Client: How does a helical minibinder grip a site made mostly of loops, where acidic and basic side chains sit among exposed hydrophobic ones? My target is a C-type lectin domain-containing protein from Laurasiatheria.

Target sequence: GSLQETTTSLKAEVENHKRDTCCPVNWLEFEGSCYWFSRSGETWPEAEKHCRLENAHLVVVNSREEENFVQEHIGSLQVWMGLSDAEGAWKWVDGTDYATNFKNWRPGQPDDWHGHGLGGGEDCAHFHPDGWNDDVCQRPYRWVCEARLGVAG

Starting binder, 67 residues: QMTDQELFLLYERTWKERKAAREARRAARGPGAPPSEQDLEEEDEDEEMNQHAFVVYERIKAAAKAQ

Co-folded model of the target and the binder:
Amino acid sequence: GSLQETTTSLKAEVENHKRDTCCPVNWLEFEGSCYWFSRSGETWPEAEKHCRLENAHLVVVNSREEENFVQEHIGSLQVWMGLSDAEGAWKWVDGTDYATNFKNWRPGQPDDWHGHGLGGGEDCAHFHPDGWNDDVCQRPYRWVCEARLGVAG
Amino acid sequence: QMTDQELFLLYERTWKERKAAREARRAARGPGAPPSEQDLEEEDEDEEMNQHAFVVYERIKAAAKAQ
């Protein structure tokens, strides 16, 4: 019973802890996080506010695998993610370091274009089928919220 | 005749106006009221409009960058 019993007991405690924390109804689980995909559009700030009210944040993409997961569920739509440079530099909403993190910008992006007539630059990022695009934060897109397992809700 | 930029801005304004109207109708039905069938239909229409607005926006941006 000794060491093997102790190891099995610890594994059981870890698994019970994980099992006691589930994604909420209508949220999808992927690699330890829960994801919610909106059915309607909203501006970037309102989308992030919605996510925060659910104890989540706009999705932060940390890997190709996570990118692929999200892309599979949004089809060809433009969808907000948790990346913005409104404060002067690109920042992920959860504090993940932009410089060292995964990036998947469309060719020629980000370009911070100002010719759109809505004021300001393109300060918010969204998914597009061929990569990320920077865009005017006040445009209405669908969005994806993310939270760690057991936090959303 | 509208330019692409005028059309794009009209789409953005239209969405804001329709959203505000939906919010007012939901508020009149009481706190926590679910969306009506009209609300859901309008949201679907807005999604289609916003997809076209994206296409128009990309066209504007491409034309500006070609100069």

Consultant: It has to cover the greasy patches while finding partners for the charges it buries. This binder uses helix 1, including positions 5 to 19, and helix 2, including positions 40 to 65. All structures and binding changes here come from computer prediction, with no laboratory measurement. Each variant is built on the best design so far, the incumbent, and compared with it.

Client: Take W15→Q with K61→R. Binder W15 rests on target T43 and P140, while binder K61 lies against target W113 and forms salt bridges with D111 and E122.

Consultant: The modelled interaction gets weaker. Binder Q15 only grazes target P140, whereas R61 keeps the lysine's partners and adds hydrogen bonds to target Q109 and N133. Losing the broad tryptophan ring may be the cost, but this pair alone cannot establish that.

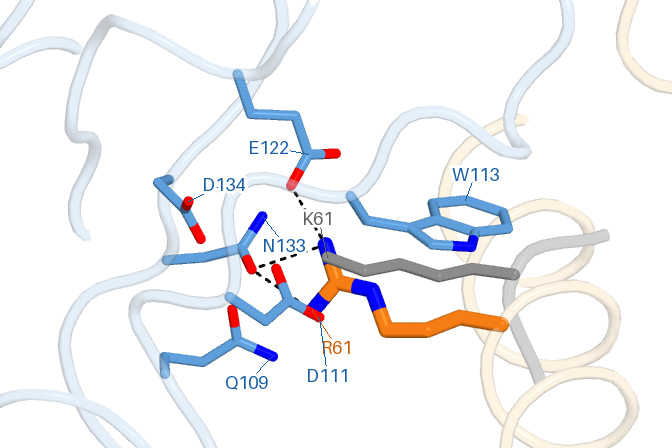
Binder K61→R near target D111, W113 and E122, with the old side chain gray, the new one orange and target residues blue. Each close-up shows one of several predicted models, with close polar atoms joined by dashes; the discussion ignores those that don't recur across predictions.

Client: What about A53→E? That helix 2 alanine just brushes target R139.

Consultant: It is predicted to be severely damaging. The binder has no reliable placement, so contacts cannot explain why an acid near an arginine fares so poorly. Possibly it crowds binder E12, which already pairs with target R139.

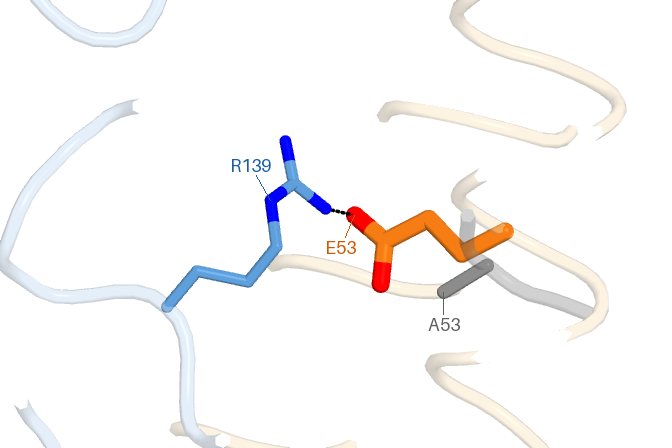
Binder A53→E beside target R139.

Client: And Q5→Y with A64→V? Binder Q5 hydrogen-bonds to the backbone of target H116, and binder A64 touches target W113.

Consultant: The pair is predicted to be tolerated, with no real gain, so the starting design stays. Both replacements keep those contacts, and binder Y57 picks up target L118. The added bulk apparently buys little.

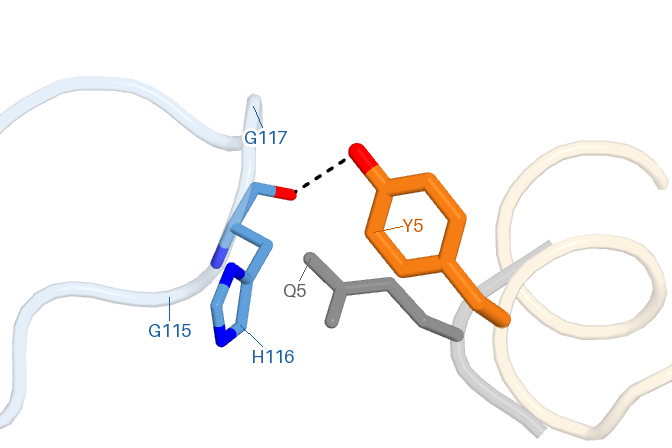
Binder Q5→Y beside target G115, H116 and G117.

Client: Consider E43→M, Q51→M and K65→N, along helix 2. The original residues respectively skim target S40, lean on target L77 and form a salt bridge with target D111.

Consultant: The modelled interaction gets much weaker, and no dependable bound arrangement emerges. Asparagine cannot supply the lysine's positive charge, which may matter, but the blame cannot be divided among the three.

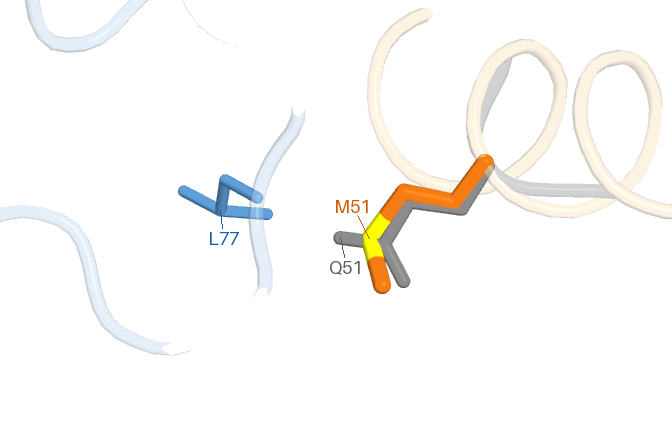
Binder Q51→M next to target L77.

Client: What does K61→R do alone, at the lysine that meets target D111, E122 and W113?

Consultant: Predicted binding is essentially unchanged, and lysine stays. Arginine again hydrogen-bonds to target Q109 and N133, but sits near the positive target R106, which may cancel the benefit. This points to W15→Q as the likely liability in the earlier pair.

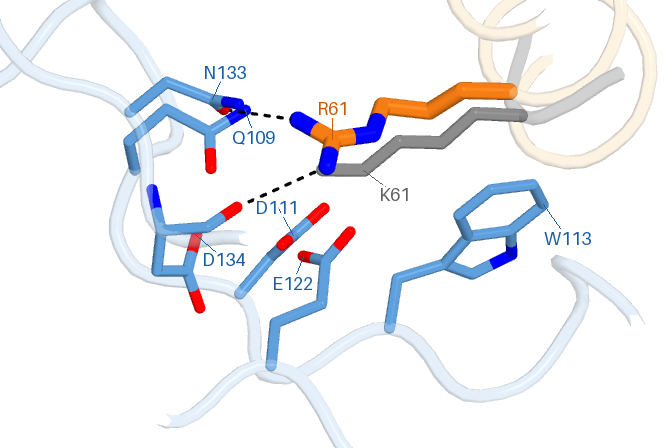
Binder K61→R among target Q109, W113, E122 and N133.

Client: Suppose E12→L, E47→K and K61→N come together. Binder E12 pairs with target R139, binder E47 with target R142, and binder K61 with target D111 and E122.

Consultant: That combination is predicted to be very damaging, leaving the binder's position uncertain. A plausible reading is that it strips charge pairing across the site while pointing a lysine at a target arginine.

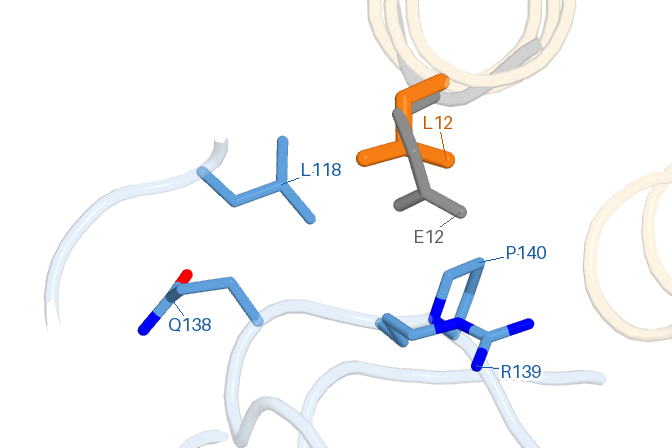
Binder E12→L, overlaid on the earlier design's pose, near target L118 and R139.

Client: How about F8→Y with Y57→R? Binder F8 lies on target L118 and R139. Binder Y57 contacts target W113, H116 and R139 and hydrogen-bonds to E122.

Consultant: The modelled interaction gets stronger, and this variant becomes the incumbent. Binder R57 stays against target W113, forms salt bridges with target E122 and D135, and hydrogen-bonds to the D134 backbone. Binder Y8 adds contact with target H116, though binder K65 loses its salt bridge and A64 its packing. A cation seems well suited to this acidic patch, but neither mutation is seen alone.

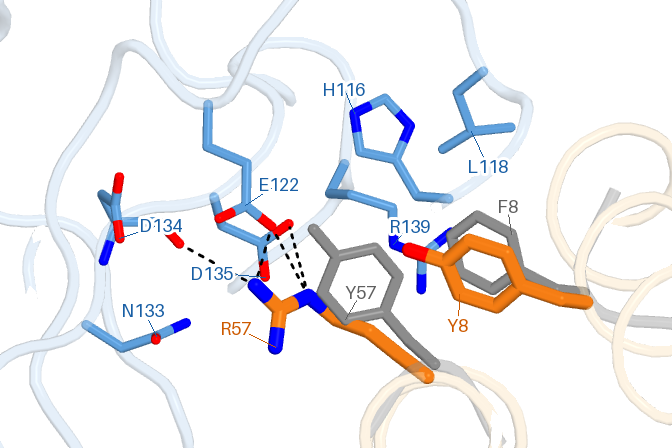
Binder Y57→R and F8→Y with target H116, L118, E122 and D135.

Client: What happens with E47→Q? The binder's glutamate both packs against target R142 and pairs with its charge.

Consultant: On its own, it is predicted to be damaging. Glutamine keeps the packing but gives up the salt bridge, and binder N50 loses target P140. Binder D44 now pairs with target R142, apparently without making up the difference in this design.

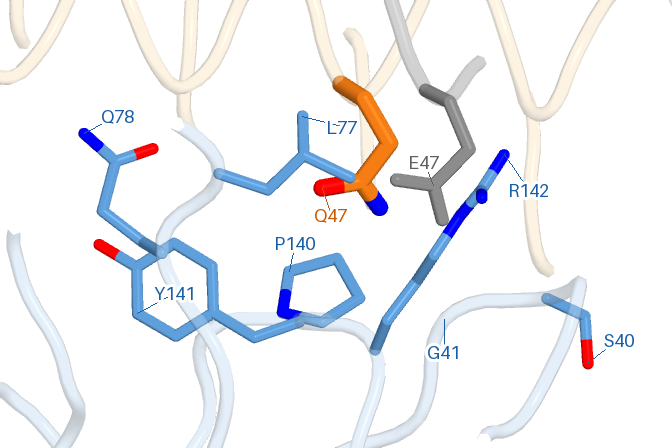
Binder E47→Q near target L77, P140 and R142.

Client: And Q5→A, at the helix 1 glutamine that hydrogen-bonds to the target's H116 backbone?

Consultant: The modelled interaction becomes far weaker. Alanine makes no lasting contact with the target. Since tyrosine keeps that bond in a tolerated variant, the position probably needs enough length to reach the loop and a group that can hydrogen-bond there.

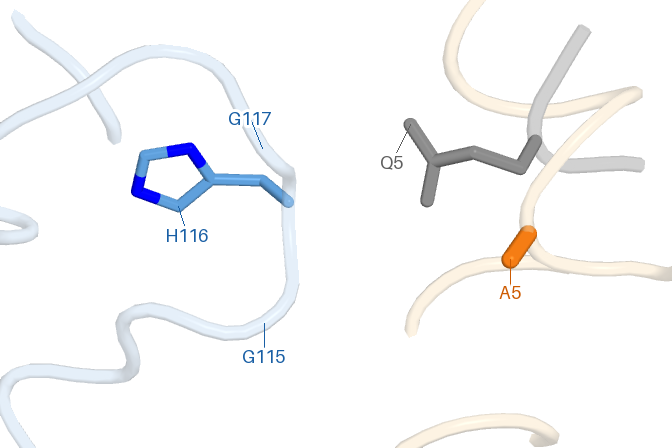
Binder Q5→A beside target G115, H116 and G117.

Client: Now take E12→V, E47→W and Q51→F. Binder E12 touches target L118 and pairs with R139, binder E47 pairs with target R142, and binder Q51 rests on target L77.

Consultant: Together they are predicted to be highly damaging, with no trustworthy docking geometry. Hydrophobic replacements may leave the target's arginines unpartnered, or the large rings may not fit.

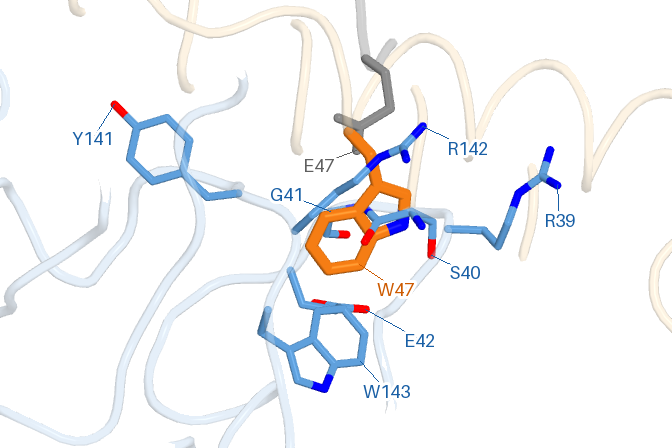
Binder E47→W, superimposed on the earlier design's pose, near target S40, Y141 and R142.

Client: What of F54→A? That helix 2 ring sits against target Q78, H126 and H128.

Consultant: The result is a weaker modelled interaction. Alanine makes only glancing contact with target Q78, R139 and Y141. A methyl group is presumably too small to cover the surface by the histidines.

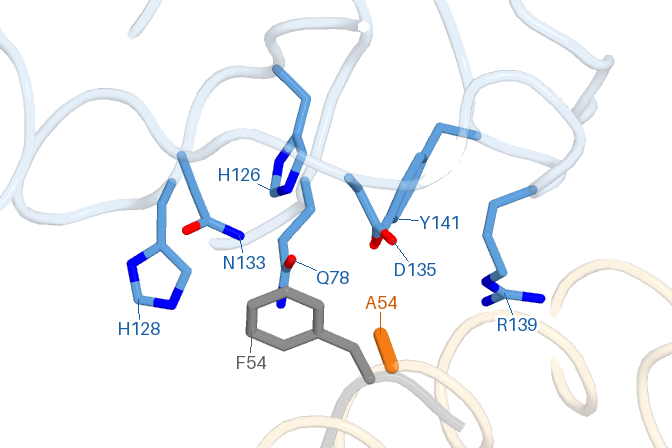
Binder F54→A facing target Q78, H126 and H128.

Client: Consider K19→Q, R57→M and K61→Q. These binder residues form salt bridges with target E42, with E122 and D135, and with D111, respectively.

Consultant: The modelled interaction weakens sharply, and the binder cannot be placed with confidence. Each mutation removes a positive charge facing a target acid, so lost charge complementarity is the likely cause, though their separate shares are unknown.

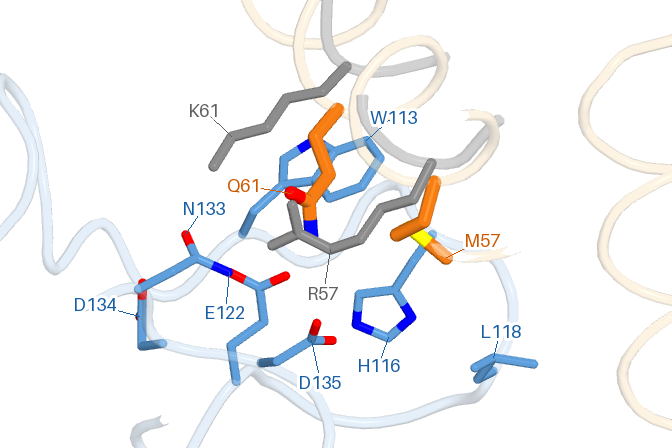
Binder R57→M and K61→Q, overlaid on the earlier design's pose, near target W113, E122 and D135.

Client: How do E12→M, E47→Q and N50→W fare? The binder's glutamates pair with target R139 and R142, and its N50 touches target P140.

Consultant: They are predicted to be advantageous, and all three pass into the incumbent. Binder W50 covers target P140 and Y141, binder M12 also meets P140, and binder Q47 lies against target L77 and R142. Binder D4 takes over the pairing with target R139. Since E47→Q alone is unfavorable, the new packing around the proline plausibly outweighs the lost charges, although no single mutation can claim the gain.

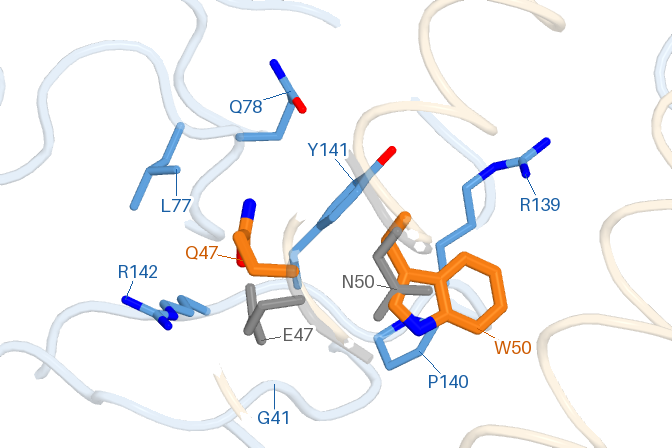
Binder E47→Q and N50→W with target L77, P140, Y141 and R142.

Client: What about Q5→A, E17→A and K61→R? Binder Q5 now engages target H116, G117 and L118, binder E17 has no regular partner, and binder K61 meets target D111, E122 and W113.

Consultant: The modelled interaction gets much weaker. Binder A5 lets go of the loop, binder R61 lacks the bridge to target E122, and binder D4 and M12 lose contacts. Given the earlier single mutations, Q5→A is the leading suspect.

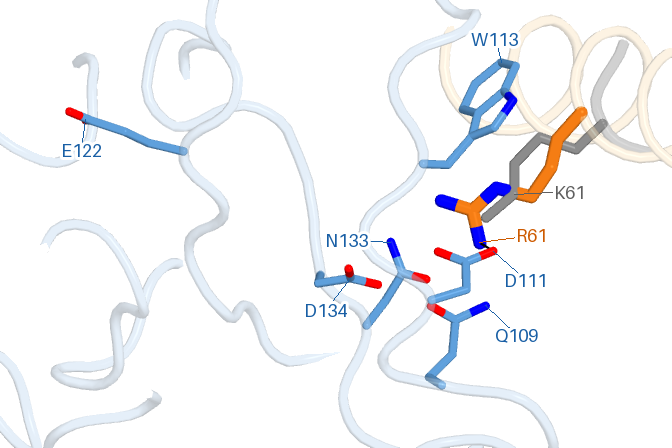
Binder K61→R near target D111, W113 and E122.

Client: And Y8→L with E43→T? Binder Y8 lies across target L118, Q138 and R139, while binder E43 touches target S40.

Consultant: This pair is predicted to be strongly damaging. The threonine still meets target S40, but leucine scarcely reaches target R139, and binder D4 and Q5 lose contacts with target H116. That suggests position 8 needs an aromatic ring's breadth to seat helix 1, though the mutation is not isolated.

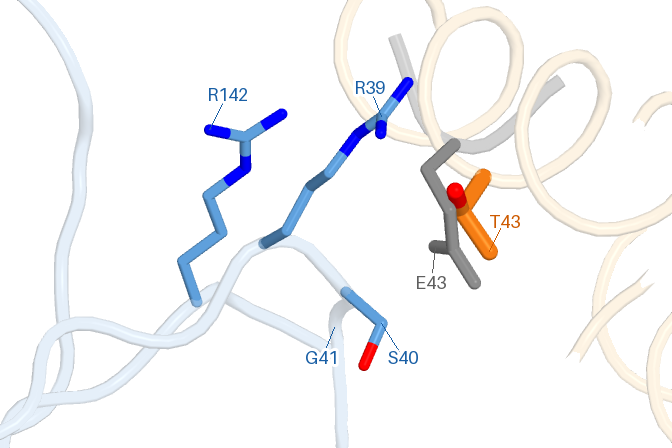
Binder E43→T beside target R39, S40 and R142.

Client: Take K19→R with F54→Y. Binder K19 pairs with target E42, and binder F54 still rests on target Q78, H126 and H128.

Consultant: The modelled interaction is far weaker, with no convincing bound position. Both mutations look conservative, yet the added hydroxyl may not fit by the histidines, or arginine may suit the salt bridge poorly. There are no contacts to decide between them.

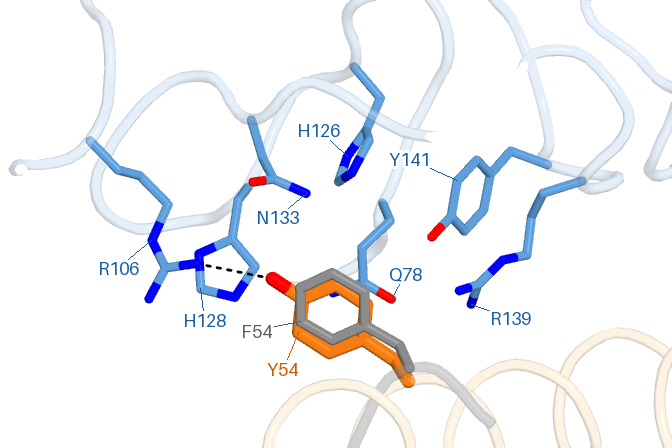
Binder F54→Y among target Q78, H126 and H128.

Client: What does A53→E do on the present incumbent, where the alanine has no persistent target contact?

Consultant: Here it is predicted to be advantageous, and it is kept. Binder E53 forms a salt bridge with target R139 as binder D4 releases it. Binder W50 and R57 also close against that arginine, and R57 hydrogen-bonds to target Y141. The same mutation is severely unfavorable in the starting design, so context matters. Probably the removal of binder E12 and the arrival of a positive R57 make an acid welcome here.

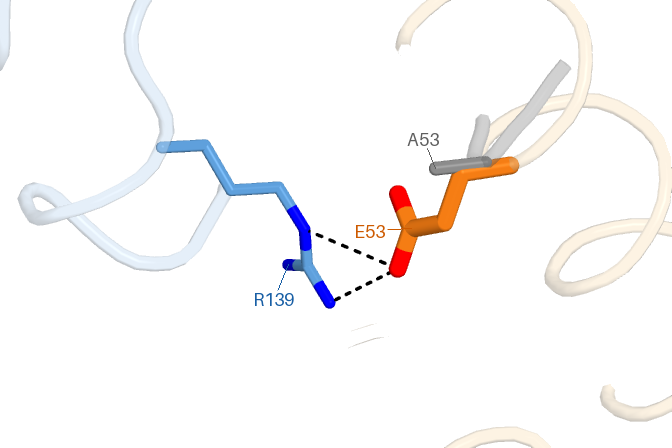
Binder A53→E next to target R139.

Client: Which design comes out best overall?

Consultant: That last one, carrying F8→Y, E12→M, E47→Q, N50→W, A53→E and Y57→R. Its modelled interaction is much stronger than the starting design's, and its interface is predicted with confidence.

Final sequence: QMTDQELYLLYMRTWKERKAAREARRAARGPGAPPSEQDLEEEDEDQEMWQHEFVVRERIKAAAKAQ

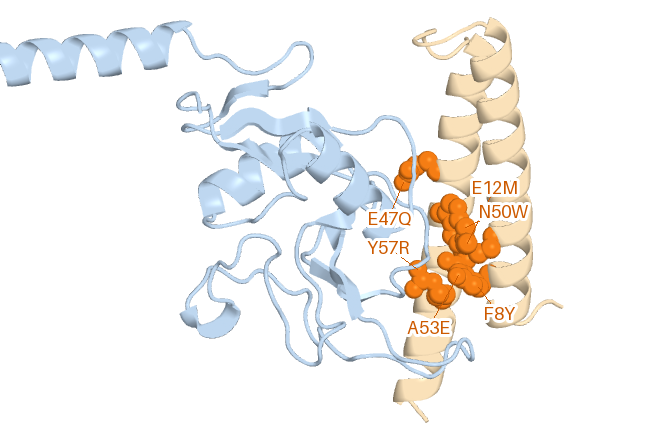
The whole final complex, with the target pale blue, the binder pale orange and side chains that differ from the start as orange spheres.

Client: So what does this target want from a binder?

Consultant: The predictions favor aromatic packing surrounded by matched charges. On binder helix 1, that means a long hydrogen-bonding residue at 5 for the target loop around G117, and an aromatic at 8 against target L118 and R139. Binder M12 and W15 join W50 of helix 2 around target P140, while phenylalanine at binder position 54 covers target Q78 and H128.

For charge, they favor binder K19 opposite target E42, binder R57 opposite target D135, and binder K61 and K65 by the target's D111 and E122 patch. The target's arginines take acids: binder D44 for R39 and R142, binder E53 for R139, and binder E58 for R106. Several of these pairings rest on modelled contacts or grouped mutations only.

The predictions argue against shrinking binder positions 5 and 54, and probably 8 and 15, against removing several positive charges together, and against assuming that similar side chains are interchangeable. They favor neutralizing binder E47 only alongside new packing, and an acid at 53 only once its surroundings have changed.